Designing a minibinder against a DUF3718 domain protein from Pseudidiomarina aestuarii

This site asks a binder to cover a largely nonpolar helical surface, satisfy the backbone hydrogen bonds of an adjacent strand, and accommodate charged side chains around the rim. It belongs to a DUF3718 domain-containing protein from Pseudidiomarina aestuarii, and the sequence used may be just one domain. Every structure and outcome described here is computed, and none is measured.

Target sequence: MMKWLIRITLSIIIGSSGYHIPSQAQQLGVQNVSADTALAICSFIRTNDTRALKQKLQYERKRLRDIYTSVRCNNLSLIQFALRHNAHDVGRFLAISANPDSVMQAGDMEWAKLNNLLDTPTGNVLRERMTCVRKSRVNGAEESCSQLFRNNDSRTENTLSFRR

Starting minibinder, 71 residues: MEFDFGLEPDEDYNKVLEEYEFKDENGKKYKAKLYYTRYKDTKTGELFRVYIFMLEIDGKKYYYVDIEKEE

A model of the two together, with the target as the first chain:
């Protein structure tokens, strides 16, 4: 059973995106993260504990973008796992803070759409951020899209974005 | 520093069940470890089986955490 689990796990991880995984692994792997830290990350997301997740990342001296592609929870990305558990406080933090290329490469928008989770607090932030990122890249703007959400914890009716 | 992440170990936490180590034809190193542990949710009392698969490629580590609720 355990050898079978290891072989199944290896097949799932490598077989489903084998050529992408080696390339992502070379760019986005995490140094000095432990199995304890990986478990803690998944656990804080499952329990919607944004403060604990932030404190753990700070203690490890890591940014979310440093670990996003290096940890999967129940074979889901961190945003997908948050959406699966309706963990929308931590999910909004993840949607704001993750590297946009990692979000696109994980297929988080498509996964959320297929599972009918885009119309949720996390899904709305994900959609708004990824739309902003796409606009910024087309326009060549240097503006950080994460800054557009700094005042959104109050559930404000409208955040006035700058005009270009 | 200690973190309360809502789970409490039920068993010996660093049990390595399986290890692999190999090199490809270009000398690139691969290491894989499968960890097993059990946790109890400190709020609900629910037990979880946890498998952690670590894959190390050329010194960079990747983690696949499988958290299963028991009963």
């Amino acid at each position: 059973m355990m050898k079978w689990l290891i072989r199944i796990t290896l097949s799932i991880i490598i077989g489903s995106s084998g050529y992408h995984i080696p390339s992502q692994a070379q760019q986005l792997g995490v140094q000095n993260v432990s199995a304890d830290t990986a478990l803690a990350i998944c656990s804080f997301i499952r329990t919607n504990d944004t403060r604990a997740l932030k404190q753990k990342l700070q203690y490890e001296r890591k940014r979310l973008r440093d670990i996003y592609t290096s940890v999967r929870c129940n074979n889901l990305s961190l945003i997908q796992f948050a959406l699966r558990h309706n963990a929308h406080d931590v999910g909004r933090f993840l949607a704001i803070s993750a590297n946009p290329d990692s979000v696109m490469q994980a297929g988080d928008m498509e996964w959320a759409k297929l599972n009918n989770l885009l119309d949720t607090p996390t899904g709305n932030v994900l959609r708004e951020r990824m739309t902003c990122v796409r606009k910024s890249r087309v326009n060549g703007a240097e503006e950080s899209c994460s800054q557009l959400f700094r005042n959104n914890d109050s559930r404000t009716e409208n955040t006035l974005s700058f005009r270009r | 520093m200690e973190f309360d992440f809502g789970l409490e170990p039920d068993e010996d936490y660093n049990k390595v069940l399986e290890e692999y180590e190999f090199k490809d034809e270009n000398g690139k190193k691969y290491k894989a470890k499968l960890y097993y542990t059990r946790y109890k949710d400190t709020k609900t009392g629910e037990l979880f089986r946890v498998y952690i698969f670590m894959l190390e490629i050329d010194g960079k580590k990747y983690y696949y955490v499988d958290i299963e609720k028991e009963e």

The binder's fifth strand pairs with the target backbone at Ser70, Arg72 and Asn74, while its sheet and N-terminal loop lie against target helices. All substitutions are in the binder, and each trial is compared with the parent sequence, the best design up to that point.

Trial 1. Leu17→Met alters a second-strand residue with no steady target contact, and Tyr64→Phe removes the hydroxyl from a fifth-strand ring resting on target Arg72. Predicted affinity is about the same, so neither is kept. Phe64 reaches target Ile13 as well as Arg72, and the binder shifts to hydrogen bond with target Asn32, but binder Tyr20 leaves target Leu10. The hydroxyl appears dispensable.

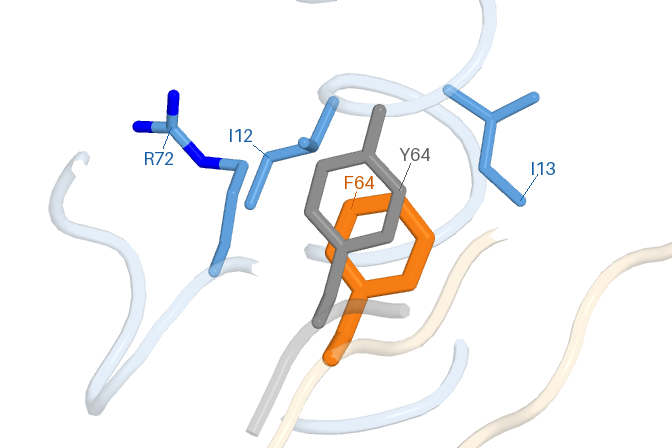
Tyr64→Phe with target Ile12, Ile13 and Arg72, showing the old side chain in gray, the new one in orange and target residues in blue. In every panel, a dashed line is a polar contact in that particular model; only those that persist from model to model count as bonds in the text.

Trial 2. Leu34→Phe enlarges a third-strand residue that only grazes target Ile6. The variant comes out level in the prediction and is set aside. The binder shifts and the ring finds no lasting partner, so the added nonpolar surface probably goes unused.

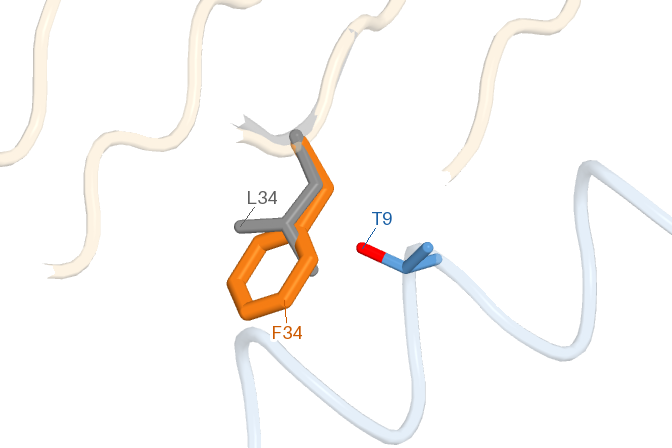
Leu34→Phe near target Thr9, with the old binder overlaid on the new pose.

Trial 3. Leu34→Ala shortens that same residue, and Tyr35→Leu replaces the neighboring ring, which lies against target Ala35. By the model, this design is about as likely to bind as the parent sequence, which stays. Neither new side chain holds a target contact in the shifted complex, suggesting that these positions contribute little here.

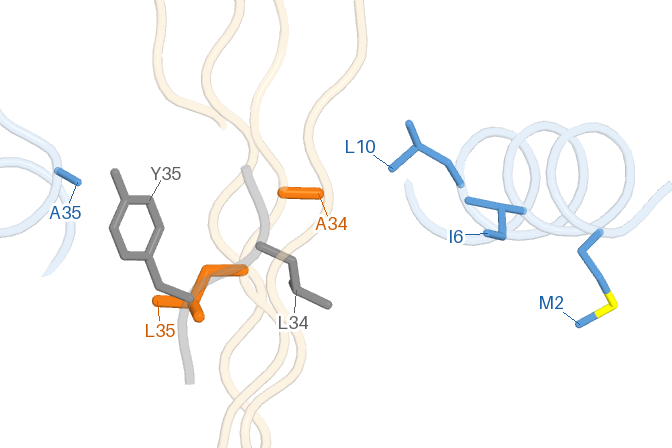
Leu34→Ala and Tyr35→Leu with target Met2, Ile6, Leu10 and Ala35.

Trial 4. Phe48→Leu changes a fourth-strand residue lying against target Arg46. Tyr63→Lys replaces a fifth-strand ring that covers target Val33, Ser34, Ala35 and Ala38 and hydrogen bonds to the Val33 backbone. Predicted affinity hardly moves, and the pair is dropped. Leu48 still meets Arg46, while Lys63 keeps the strand pairing, the Val33 bond and most of the packing, and adds a bond to target Asn32. Its long hydrocarbon stem and terminal amine plausibly stand in for the ring and hydroxyl. The binder also shifts, forming salt bridges to target Arg46 and Asp49.

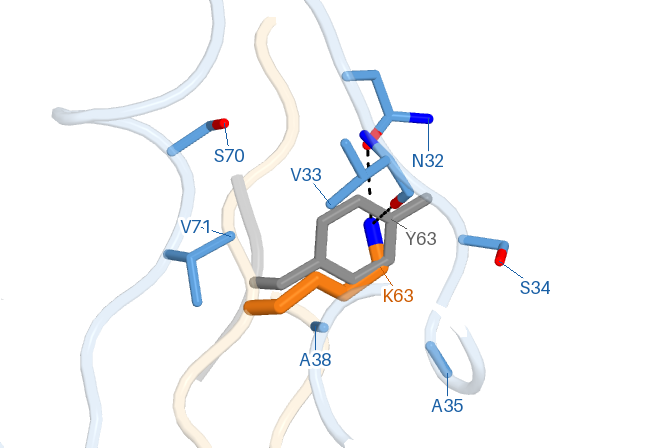
Tyr63→Lys with target Asn32, Val33, Ser34, Ala35, Ala38, Ser70 and Val71.

Trial 5. Phe3→Leu shrinks an N-terminal loop residue resting on target Lys56 and Tyr59, while Lys61→Ser shortens a fifth-strand residue that brushes target Val30, Val33 and Ser70. The prediction shows no clear difference, and neither carries forward. Leu3 has no steady contact and Ser61 only skims Ser70, so the original contacts seem peripheral.

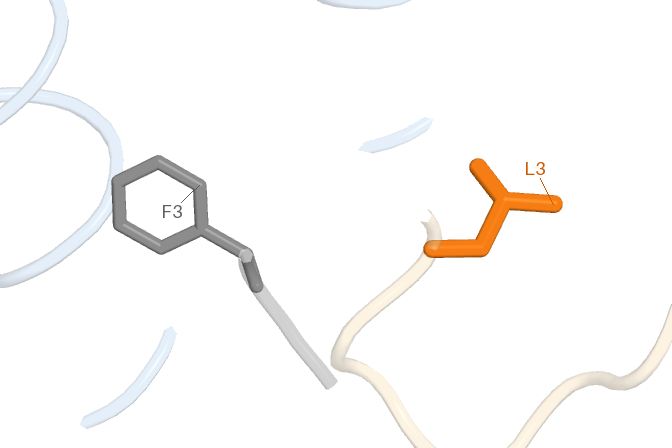
Phe3→Leu, with the old binder overlaid on the new pose and no target residue near enough to draw.

Trial 6. Glu18→Arg reverses the charge of a second-strand residue that has no regular target partner. The variant is expected to bind about as well, and the parent sequence stands. Arg18 likewise finds no partner, which may be why its charge matters little. Binder Tyr20 and Phe53 both lose target Leu10 as the complex shifts, without evident cost.

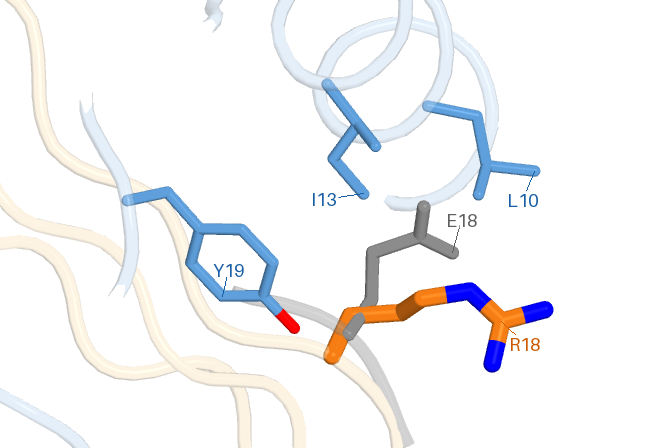
Glu18→Arg with target Leu10, Ile13 and Tyr19, the old binder overlaid on the new pose.

Trial 7. Tyr63→Asp puts a short acid in place of the ring that spans target Val33, Ser34, Ala35 and Ala38. This design is far less likely to bind, by the model, and is discarded. No reliable complex is predicted, so there are no new contacts to read. Since lysine is tolerated here, the trouble is probably more than the lost ring. Aspartate is too short to cover the patch, cannot donate a side-chain hydrogen bond to the Val33 backbone, and would bring negative charge against a largely nonpolar surface.

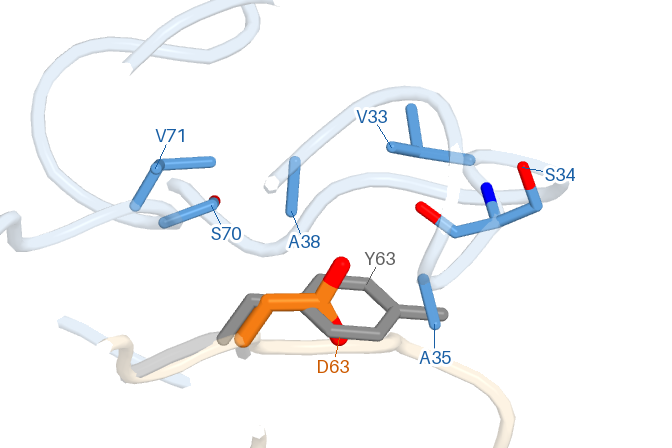
Tyr63→Asp, overlaid on the earlier design's pose, with target Val33, Ser34, Ala35, Ala38, Ser70 and Val71.

Trial 8. Phe5→Trp enlarges a loop residue lying on target Ala40, Ser43 and Phe44. Val65→Ala trims a fifth-strand residue that sits against target Ala38, Leu39 and Cys42 and pairs through its backbone with Arg72 and Asn74. The variant comes out far behind in the prediction and is rejected. The model cannot place it on the target with confidence. Alanine may leave a cavity and weaken the strand, or tryptophan may crowd the helix; with both changed together, neither can be singled out.

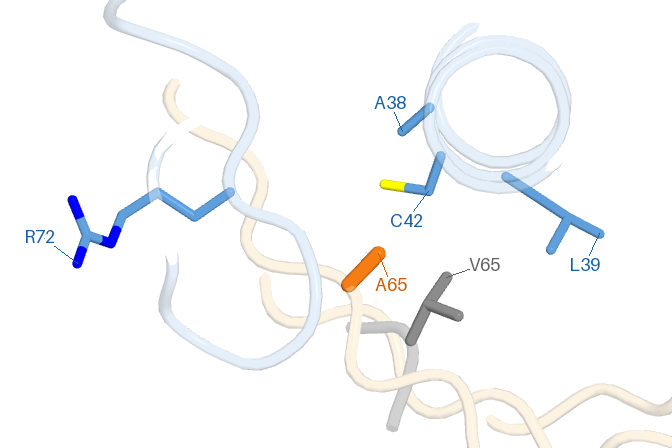
Val65→Ala with target Ala38, Leu39, Cys42 and Arg72.

Trial 9. Lys61→Met removes the charge from the side chain that brushes target Val30, Val33 and Ser70. Predicted affinity is essentially unchanged, so lysine stays. Met61 only skims Ser70, as serine did, suggesting that this side chain has little to grip. Elsewhere, binder Asp66 meets target Trp4 and binder Phe53 loses target Leu10.

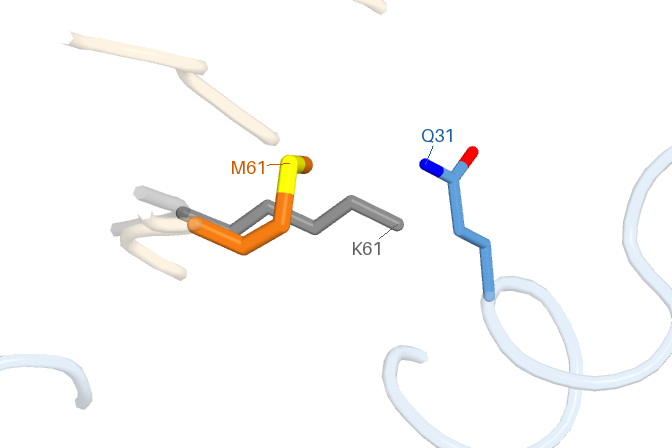
Lys61→Met near target Gln31, with the old binder overlaid on the new pose.

Trial 10. Tyr64→Trp widens the ring that rests on target Arg72. Predicted affinity increases, and the variant becomes the parent sequence. Trp64 touches both Arg72 and target Ile13, and the binder shifts so that the backbones of its Gly59 and Lys61 hydrogen bond to target Asn32. Those same contacts appear with Phe64 in trial 1 without a gain, so they cannot be the whole explanation. The broader indole may cover the arginine and isoleucine more fully, and this time the contact between binder Tyr20 and target Leu10 survives.

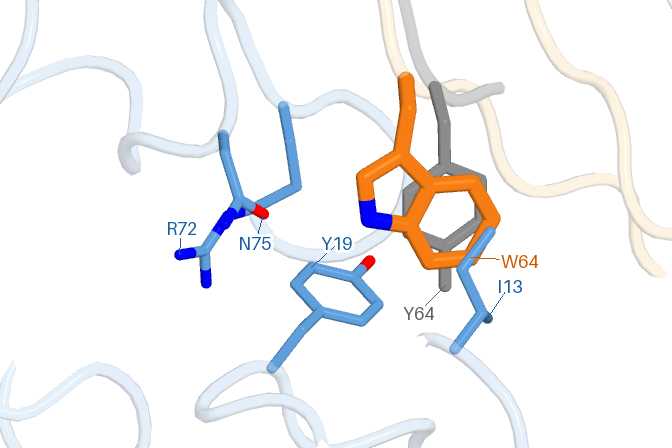
Tyr64→Trp with target Ile13, Tyr19, Arg72 and Asn75.

Trial 11. Glu18→Met makes a second-strand position nonpolar, where the glutamate has no steady contact. The design ties with the new parent sequence in the prediction and is not retained. Methionine, like arginine before it, appears to find nothing to hold. With a shift, binder Phe3 meets target Gln55 and binder Tyr63 meets target Val71, while binder Lys60 leaves target Val30.

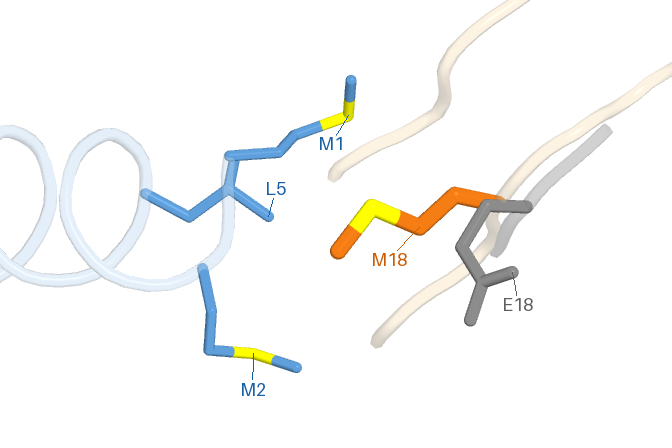
Glu18→Met with target Met1, Met2 and Leu5, the old binder overlaid on the new pose.

Trial 12. Asp66→Tyr puts a ring on the fifth strand, where the acid just reaches target Asn74. The variant is expected to be neither a stronger nor a weaker binder, and is left behind. Tyr66 settles against Asn74, while binder Tyr51 and Tyr62 pick up target Met2 and Tyr19, respectively. Covering a polar amide may simply offer little reward.

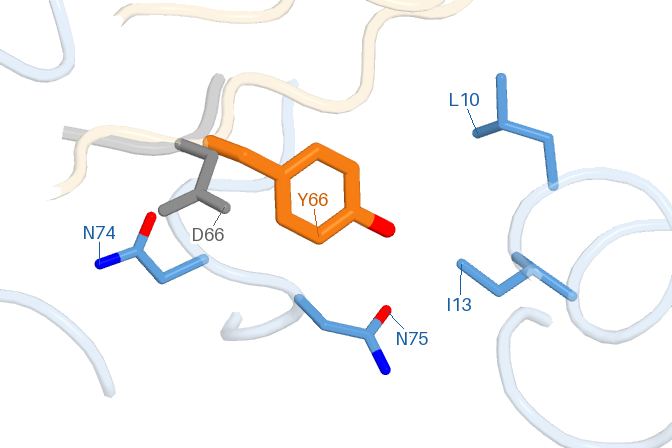
Asp66→Tyr with target Leu10, Ile13, Asn74 and Asn75.

Trial 13. Val65→Ile adds a carbon to the side chain seated against target Ala38, Leu39 and Cys42. Predicted affinity holds steady, and valine is retained. Ile65 keeps the same packing and strand pairing, although binder Phe5 loses target Ser43. The site seems to accept either branched, strand-favoring residue.

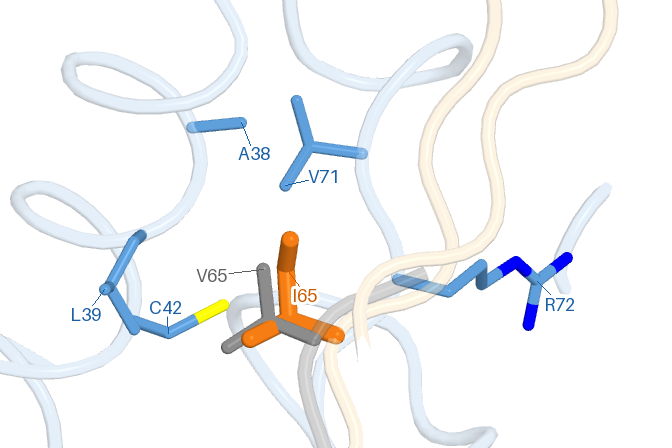
Val65→Ile with target Ala38, Leu39, Cys42, Val71 and Arg72.

Trial 14. Leu17→Arg charges a position with no steady contact, and Asp66→Leu replaces the acid at the edge of target Asn74. By the model, binding is about equally likely, so the parent sequence is unchanged. Arg17 remains unengaged and Leu66 lies against Asn74. As with tyrosine, closer packing there seems to add little.

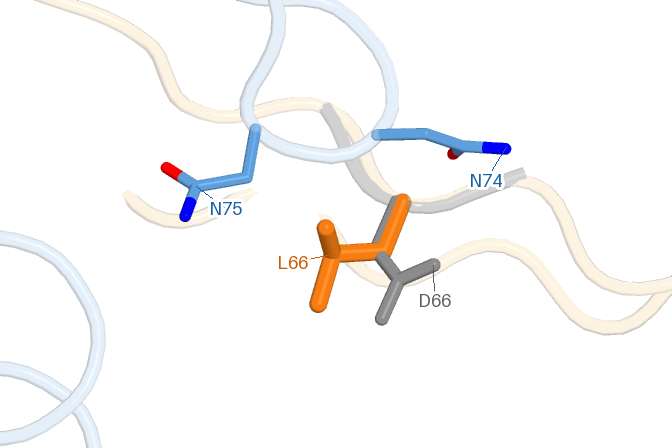
Asp66→Leu with target Asn74 and Asn75.

Trial 15. Asp41→Tyr replaces a third-strand acid that forms a salt bridge with target Arg46. The variant comes out ahead in the prediction and takes over as the parent sequence. Tyr41 lies against target Thr47 and hydrogen bonds to target Asp49. The binder also shifts: its Phe5 leaves target Ser43 for Gln55, Lys56 and Tyr59, and its Ile67 loses target Leu39. An exposed salt bridge competes with water, so a ring that both packs and donates a hydrogen bond may be worth more, though the repositioned loop could contribute too.

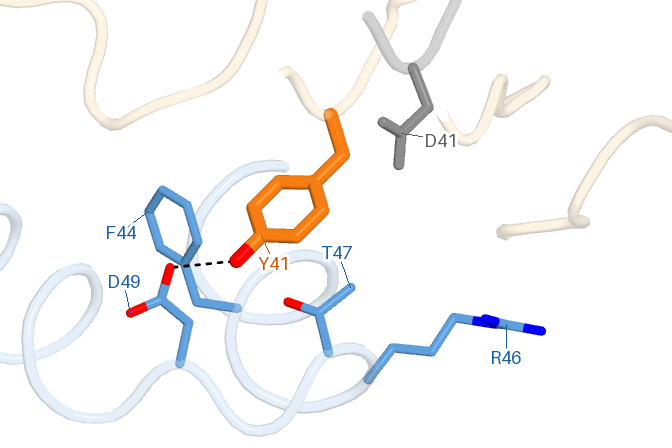
Asp41→Tyr with target Phe44, Arg46, Thr47 and Asp49.

Trial 16. Phe53→Leu reduces a fourth-strand side chain that touches target Ile6, Leu10 and Ile13. There is no appreciable change in predicted affinity, and phenylalanine stays. Leu53 keeps only Leu10, which suggests that broad coverage of this N-terminal target helix is not essential.

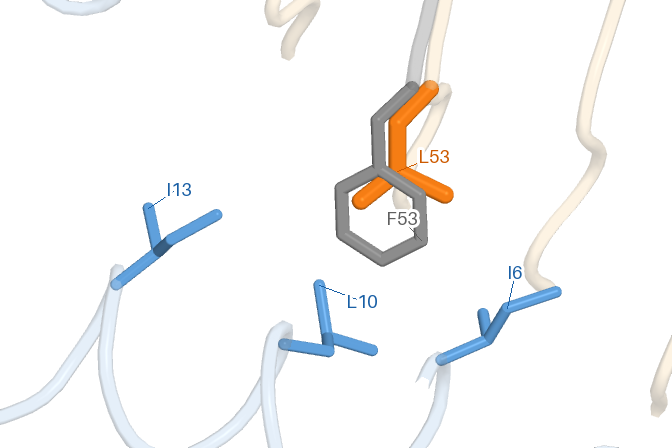
Phe53→Leu with target Ile6, Leu10 and Ile13.

Trial 17. Val50→Ala trims a fourth-strand residue resting on target Leu39, and Asp66→Asn neutralizes the acid that skims target Asn74. The design is expected to be a stronger binder, and both substitutions are kept. Each new side chain touches its partner only lightly. Binder Ile67 now lies against target Leu39 and Cys42 instead of Phe81, binder Asp4 forms a salt bridge with target Lys56, and binder Ile52 leaves target Ala35. Alanine may make room for closer seating around Leu39, but the two effects cannot be separated. Charge removal alone is a doubtful explanation, since Tyr66 and Leu66 bring no gain on an earlier parent sequence.

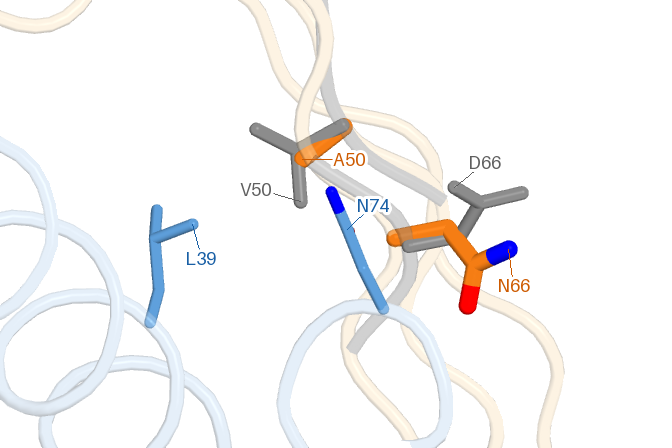
Val50→Ala and Asp66→Asn with target Leu39 and Asn74.

The best design overall carries Asp41→Tyr, Val50→Ala, Tyr64→Trp and Asp66→Asn. It comes out far ahead of the starting design in the prediction, with a confidently modelled interface.

Final sequence: MEFDFGLEPDEDYNKVLEEYEFKDENGKKYKAKLYYTRYKYTKTGELFRAYIFMLEIDGKKYYWVNIEKEE

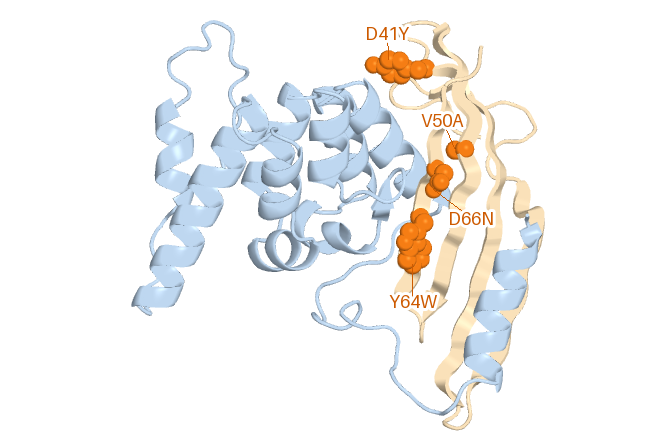
The whole final complex, with the target in pale blue, the binder in pale orange and the side chains that differ from the start as orange spheres.

The predictions favor a binder anchored by its fifth strand, paired with the target backbone at Ser70, Arg72 and Asn74. Binder position 63 suits a long side chain that covers target Ser34, Ala35 and Ala38 and donates a hydrogen bond to the Val33 backbone, as tyrosine and lysine do. Position 64 does best with tryptophan against target Arg72. Position 65 takes valine or isoleucine against target Ala38, Leu39 and Cys42, with binder Ile67 extending that nonpolar contact.

At the rim, the model prefers tyrosine at binder position 41, reaching target Thr47 and Asp49, and favors Ala50 and Asn66 as a pair. Binder Phe5 lies against target Phe44, Gln55, Lys56 and Tyr59, while binder Glu2 and Asp4 pair with Lys56, although both acids also sit near target Asp36. The predictions argue against aspartate at position 63 and against combining Trp5 with Ala65. They show no clear reward for the substitutions tried at binder positions 17, 18, 34 and 61, or for added bulk at 66.